Tuning a minibinder against a MIP18 family-like domain

The target is a MIP18 family-like domain-containing protein, or possibly one domain of it. The binding site is a mostly helical surface, with exposed hydrophobic side chains, several glutamates and some adjoining loops.

Target sequence: MKPTSENQMEELKGLIMTALEQVIDPELNIDIVNLGLVYAIELVDENRCVIKLTLTTMGCPLADTITNDIMTAMQSIPEITSTEVKLVWYPAWDTSRMSRYARIALGVR

Starting binder, 91 residues: SPEELRRAREFLRRFMRRMRREFREFLRRFRRNPFLTLHDFRQLARRLFYEFLREIKRRFGNSPAAREVLRRFLKGYQRLTRETEREIEAQ

Computed backbone of the complex, before any changes:
Amino acid sequence: MKPTSENQMEELKGLIMTALEQVIDPELNIDIVNLGLVYAIELVDENRCVIKLTLTTMGCPLADTITNDIMTAMQSIPEITSTEVKLVWYPAWDTSRMSRYARIALGVR
Amino acid sequence: SPEELRRAREFLRRFMRRMRREFREFLRRFRRNPFLTLHDFRQLARRLFYEFLREIKRRFGNSPAAREVLRRFLKGYQRLTRETEREIEAQ
Repeated sequence: MKPTSENQMEELKGLIMTALEQVIDPELNIDIVNLGLVYAIELVDENRCVIKLTLTTMGCPLADTITNDIMTAMQSIPEITSTEVKLVWYPAWDTSRMSRYARIALGVR
Repeated sequence: SPEELRRAREFLRRFMRRMRREFREFLRRFRRNPFLTLHDFRQLARRLFYEFLREIKRRFGNSPAAREVLRRFLKGYQRLTRETEREIEAQ
């Protein structure tokens, strides 16, 4: 049970990451994972997911849009019955958090 | 129900077959068209991801059958997108 549970949790986190890759920032048209906006994915009791998310601009109206899109994408993972998105502002986001794919897509070095 | 599960699994098989076909078609176009990018592929994949979610909810709601095929879909989607992206990046 416990060794299988740990493997299942790692697989589940991978699937959550795949689902979150389908959530785009509507201004940049790049997903929130490749932009480096997902700071943490925490599974509390295998049914509850807490996603620590940052944004490039505080007080941005995009927070509600991205949060709603996260909730939609998480529907692809039936084991997760509760998702909470926590906005975090530390450490501050910068372009170094972007993947190579995102840097190329946006023309950032 | 067993019958609902069979219908959901059949829908999943048809959808996965369609997705494989669309990804192969994208790869053929990608090889011939220098303006297509990995970003364009990810947009195609994302549209299919959400289409599957909508169709499963529409056809099977939140039933046990829907739950089983959603998990299978996401694993297949992850595998197929990774494979296709690797081929794109190898070009």

Binder helix 2 runs from target Y101 past Q22 to S76. Helix 3 covers target L15, T18 and P78 and reaches the target's acidic pair, E11 and E79. Below, residues belong to the binder unless assigned to the target, and each variant is compared with the best design so far, called the reference. Every structure, gain, loss and tie is a computational estimate, with nothing measured.

1. With R42K applied, binding is predicted to strengthen. On helix 2, both arginine and lysine rest against target Y101, so the contacts don't explain the gain. Either can lay its aliphatic stem along an aromatic ring while keeping a positive charge. This variant becomes the reference.

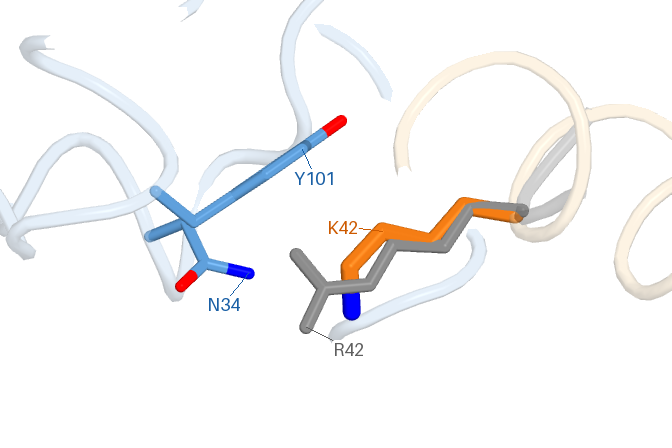
R42K beside target N34 and Y101, with the old side chain gray, the new one orange and target residues blue. Only one of the repeated predictions is pictured each time, with dashes for its possible hydrogen bonds; the text counts only contacts that most of the models share.

2. For predicted binding, A45M+K57R is strongly detrimental. Both positions are on helix 2, where A45 makes no consistent contact and K57 only grazes target Q75. The variant cannot be placed reliably on the target, and such sparse original contacts don't say why or which mutation is responsible. Neither is kept.

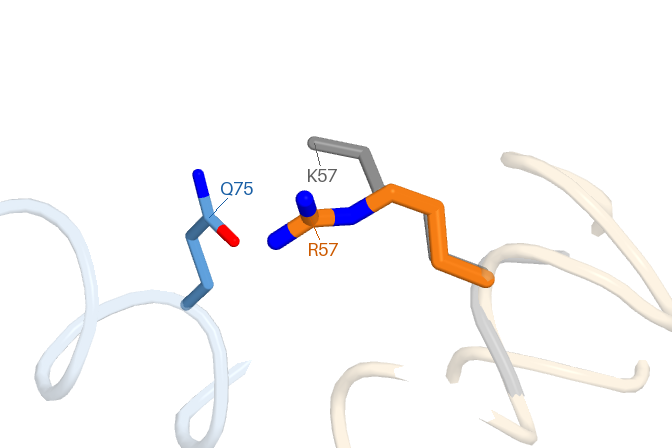
K57R near target Q75, overlaid on the reference pose.

3. The R71H+L74Y change seems to hurt modelled binding badly. In the reference, helix 3 uses R71 for a salt bridge to target E79 and sets L74 against target L15, S76 and I77. No dependable complex emerges for the variant. Histidine is shorter than arginine and mostly uncharged, while tyrosine may crowd the leucine's space, so either could be at fault. The reference stands.

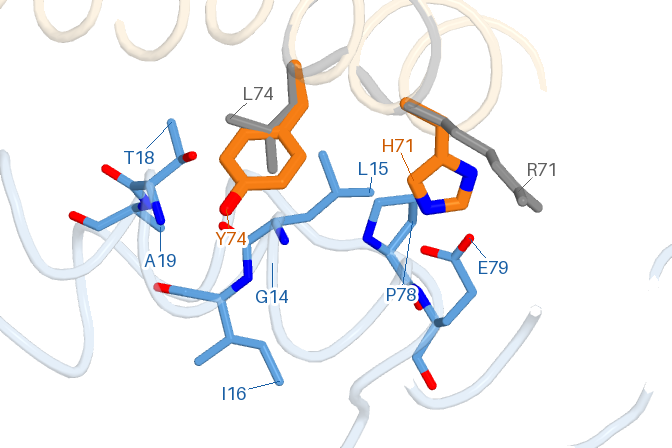
R71H+L74Y overlaid on the reference pose, with target residues including L15, T18 and E79.

4. Evaluated for binding, R71E+L74V comes out far worse in the prediction. The same two positions change, and again the binding geometry is uncertain. Glutamate would face target E79 with a like charge, which plausibly repels, and β-branched valine suits a helix less well than leucine. The two effects can't be separated, and the pair is dropped.

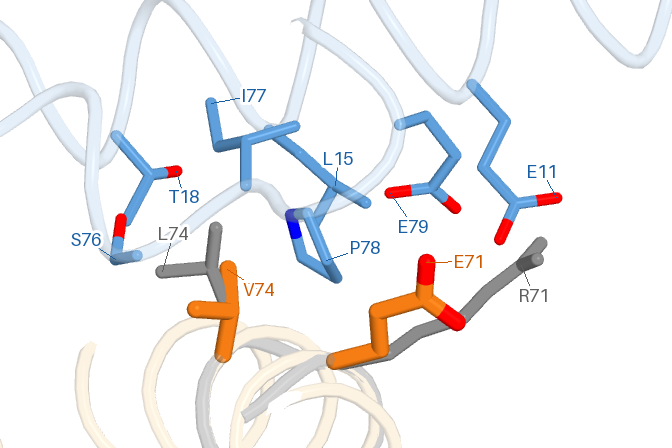
R71E+L74V overlaid on the reference pose, near target E11, L15, I77 and E79.

5. When K75R+Q78H is applied, the modelled interaction strengthens. On helix 3, K75 pairs with target E11 alone, whereas arginine bridges to both target E11 and E79 and still lies against target L15. Its broad guanidinium group is well suited to sharing two carboxylates. H78 gives up glutamine's hydrogen bond to the backbone of target G14, but keeps the packing on target L15 and T18 and the hydrogen bond to the latter. Nearby, R82 gains a hydrogen bond to target T18 and a salt bridge to target E21. Any of these changes may contribute, and both mutations enter the reference.

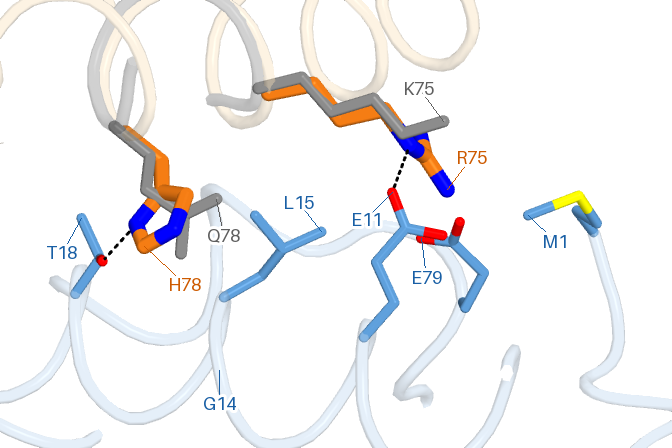
K75R+Q78H with target E11, G14, L15, T18 and E79.

6. L38I+R75Y is predicted to be very detrimental to binding. L38 on helix 2 touches target Y101, while R75 holds the acidic pair at the other end of the site. The variant has no trustworthy placement. Tyrosine cannot form salt bridges, which makes it the chemical suspect, although this pair alone doesn't establish that. The reference is unchanged.

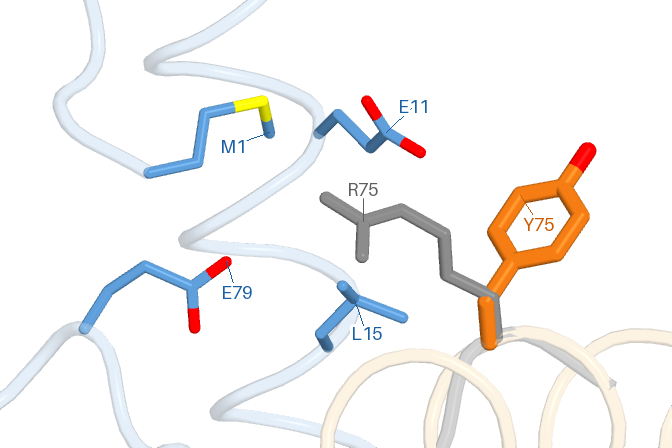
R75Y overlaid on the reference pose, beside target E11, L15 and E79.

7. The L38I change by itself seems to do next to nothing to predicted binding. Isoleucine meets target Y101 as leucine does, so this hydrophobic contact appears indifferent to branching. That points to R75Y as the main problem in variant 6. The reference keeps L38.

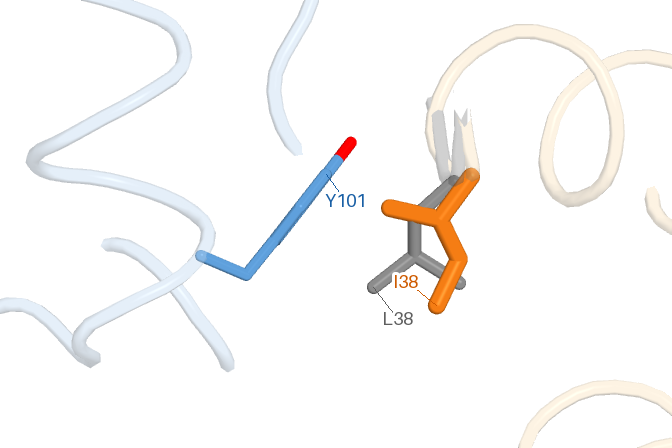
L38I against target Y101.

8. Computed binding for Y50S+R82H drops sharply. Y50, on helix 2, lies against target Q22 and T72 and hydrogen-bonds to the backbone of target Q22. Serine keeps a hydroxyl but makes no lasting contact, presumably for lack of reach. H82 likewise loses arginine's links to target T18 and E21. The losses extend to unmutated residues, as F49 leaves target A19 and A73 and L70 leaves target P78, suggesting a looser fit overall. Neither mutation carries forward.

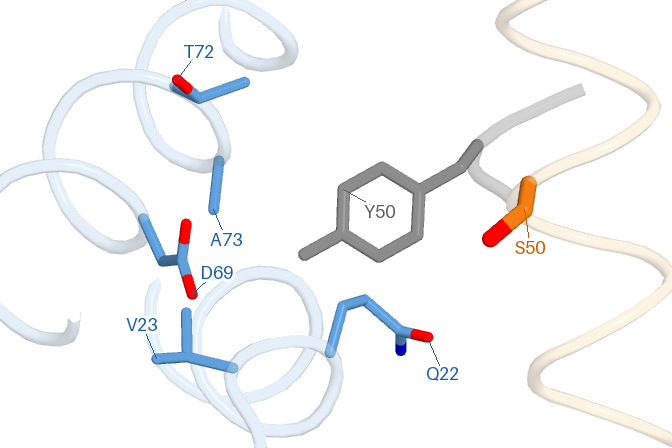
Y50S with target Q22, V23, D69, T72 and A73.

9. With A45M+Y50R, binding is expected to weaken greatly. R50 preserves the backbone hydrogen bond to target Q22 but loses the ring's packing, and position 45 merely goes from brushing target Q22 to brushing target E21. Meanwhile H39 parts from target N29, F49 parts from target A73, and E85 approaches the like charge of target E21. The hydrogen bond alone may not replace a tyrosine, though A45M, also present in variant 2, could share the blame. Both are discarded.

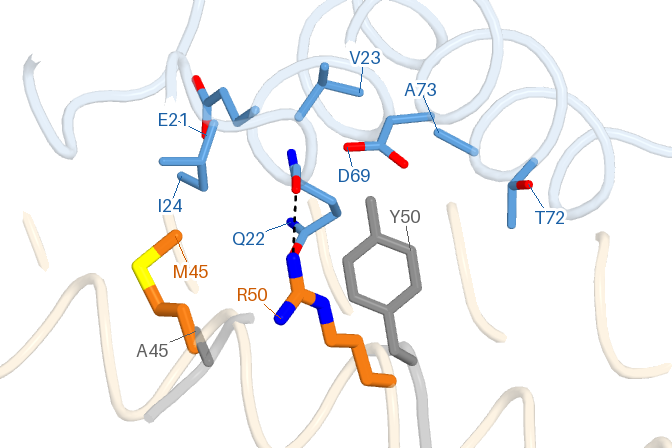
A45M+Y50R with target residues including E21, Q22, T72 and A73.

10. For binding to the target, H39T is computed to be detrimental. On helix 2, histidine both packs against and hydrogen-bonds to target N29 and Y101. Threonine retains these interactions only with target Y101. A small, β-branched side chain probably cannot span the gap to the neighboring target loop, so H39 stays.

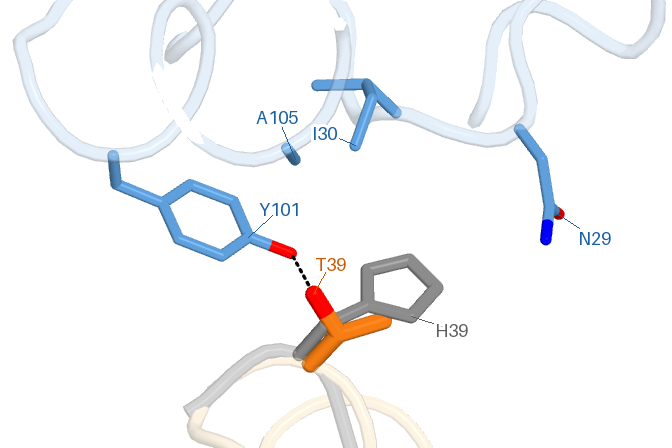
H39T among target N29, I30, Y101 and A105.

11. The Q43K+R46K change seems to hurt a great deal in the prediction. Q43, on helix 2, has only a glancing contact with target N29, and K43 has no stable one. R46 lies across target Q22 and I24, while K46 touches only the latter, and F49 again loses target A73. Arginine's flat end may act as a packing surface that lysine lacks despite the same charge, but neither mutation is tested alone. The reference holds.

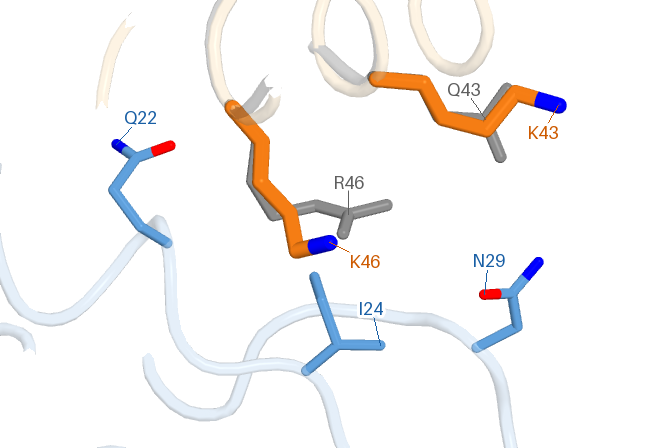
Q43K+R46K with target Q22, I24 and N29.

12. When R75V+Y77R is applied, predicted binding weakens severely. Valine cannot reproduce R75's salt bridges to target E11 and E79. Also on helix 3, Y77 normally covers target T18 and Q22 and hydrogen-bonds to the latter, a fit that flexible arginine may not match. With no reliable complex to inspect, either loss is a candidate. Neither mutation is retained.

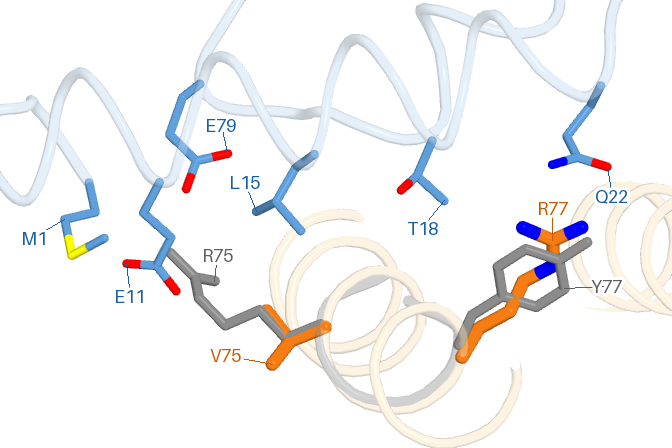
R75V+Y77R overlaid on the reference pose, near target E11, L15, T18, Q22 and E79.

13. On its own, L74Y is highly detrimental to modelled binding. In the current reference, leucine nestles against target L15 and I77, and with tyrosine there the binder finds no convincing position. The likely reason is too little room for a large ring with a polar tip. This mutation could have been enough to sink variant 3, which leaves the effect of R71H open. It is not kept.

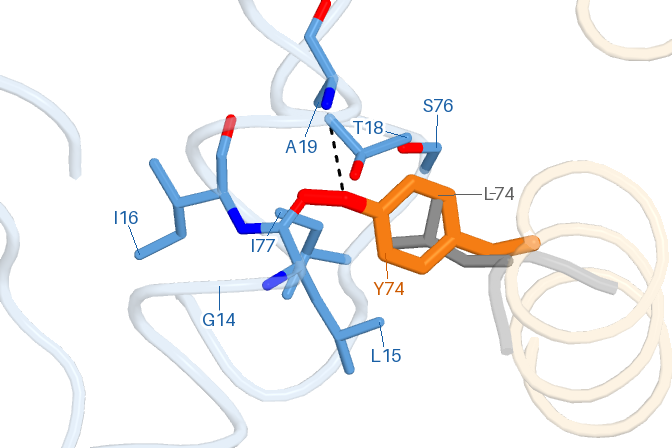
L74Y with target residues including L15, T18, S76 and I77.

14. Evaluated together, L74A+R82K improves predicted binding. Alanine only skims target L15 and S76, giving up leucine's packing. K82 keeps the salt bridge to target E21 but loses the hydrogen bond to target T18, and E85 comes close to the like-charged target E21. These contacts don't account for a gain. Perhaps a small, helix-favoring residue eases a tight spot, which would fit the tyrosine result, but lysine may contribute too. Both mutations join the reference.

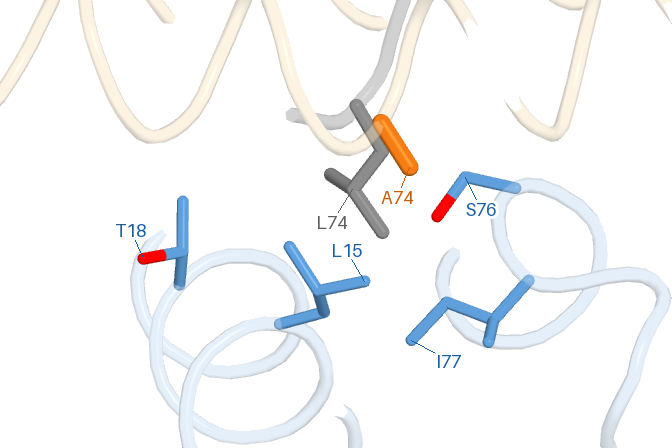
L74A with target L15, T18, S76 and I77.

15. With L38F, binding is expected to stay about the same. Phenylalanine takes over leucine's contact with target Y101, and K42 picks up a salt bridge to target E21 without an evident net benefit. Position 38 appears to accept several hydrophobic shapes. L38 remains in the reference.

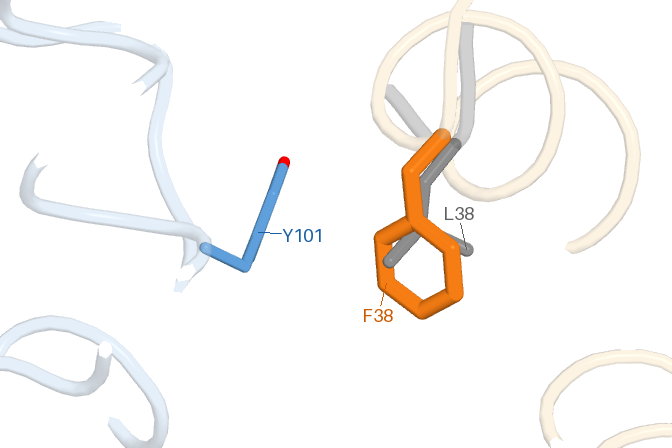
L38F against target Y101.

16. For predicted binding, H39F+K42R is neutral. In this reference, H39 contacts only target Y101. Phenylalanine loses the hydrogen bond there but keeps the packing and adds target I30, while position 42 stays against target Y101. The added hydrophobic contact may offset the lost bond, though opposing effects of the two mutations can't be excluded. The pair is not adopted.

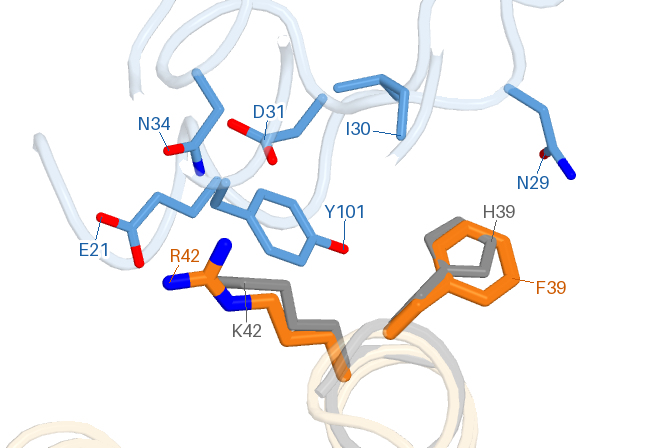
H39F+K42R with target residues including N29, I30, N34 and Y101.

17. The R75A change seems to hurt computed binding. Alanine loses the salt bridges to target E11 and E79 and scarcely reaches target L15. As a single mutation, it is the cleanest evidence that a long, positive side chain is useful here. R75 is retained.

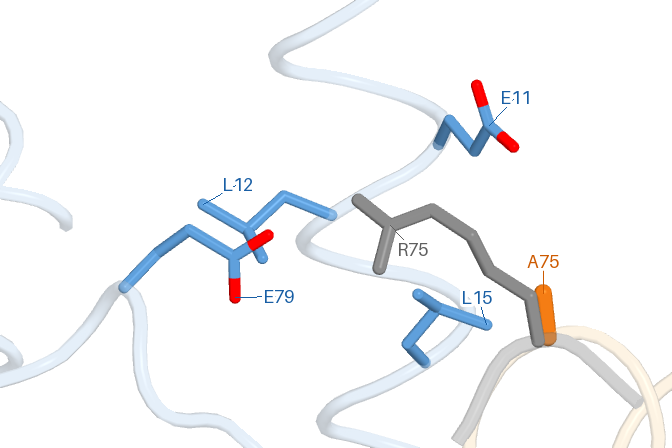
R75A with target E11, L12, L15 and E79.

The best design overall is variant 14, which carries R42K+L74A+K75R+Q78H+R82K. It is predicted to bind far better than the starting design, and its interface is modelled with confidence.

Final sequence: SPEELRRAREFLRRFMRRMRREFREFLRRFRRNPFLTLHDFKQLARRLFYEFLREIKRRFGNSPAAREVLRRFARGYHRLTKETEREIEAQ

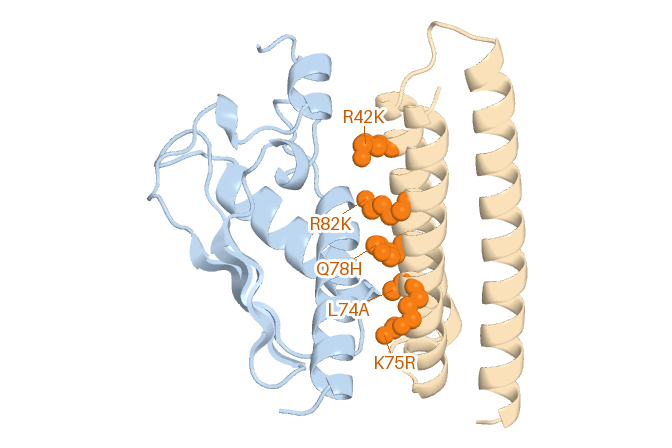
The final complex, with the target pale blue, the binder pale orange and side chains that differ from the start as orange spheres.

The predictions favor an aromatic center around target Q22, made of F49, Y50 and Y77 and flanked by R46. Variants replacing R46, Y50 or Y77 all fare far worse, although each carries a second mutation, and F49's role is inferred from contacts alone. Along helix 3, they favor positive residues facing the target's glutamates: above all R75 at target E11 and E79, with R71 beside target E79 and K82 at target E21. H78 supplies packing and a hydrogen bond at target T18. Around target Y101, position 38 accepts leucine, isoleucine or phenylalanine, position 39 appears to prefer a ring, and lysine beats arginine at 42 when changed alone.

Position 74 can be as small as alanine, and the predictions argue strongly against tyrosine there. They also disfavor removing the charge at 75, shortening 39 to threonine and, less certainly, placing an acid at 71 or giving up the central tyrosines.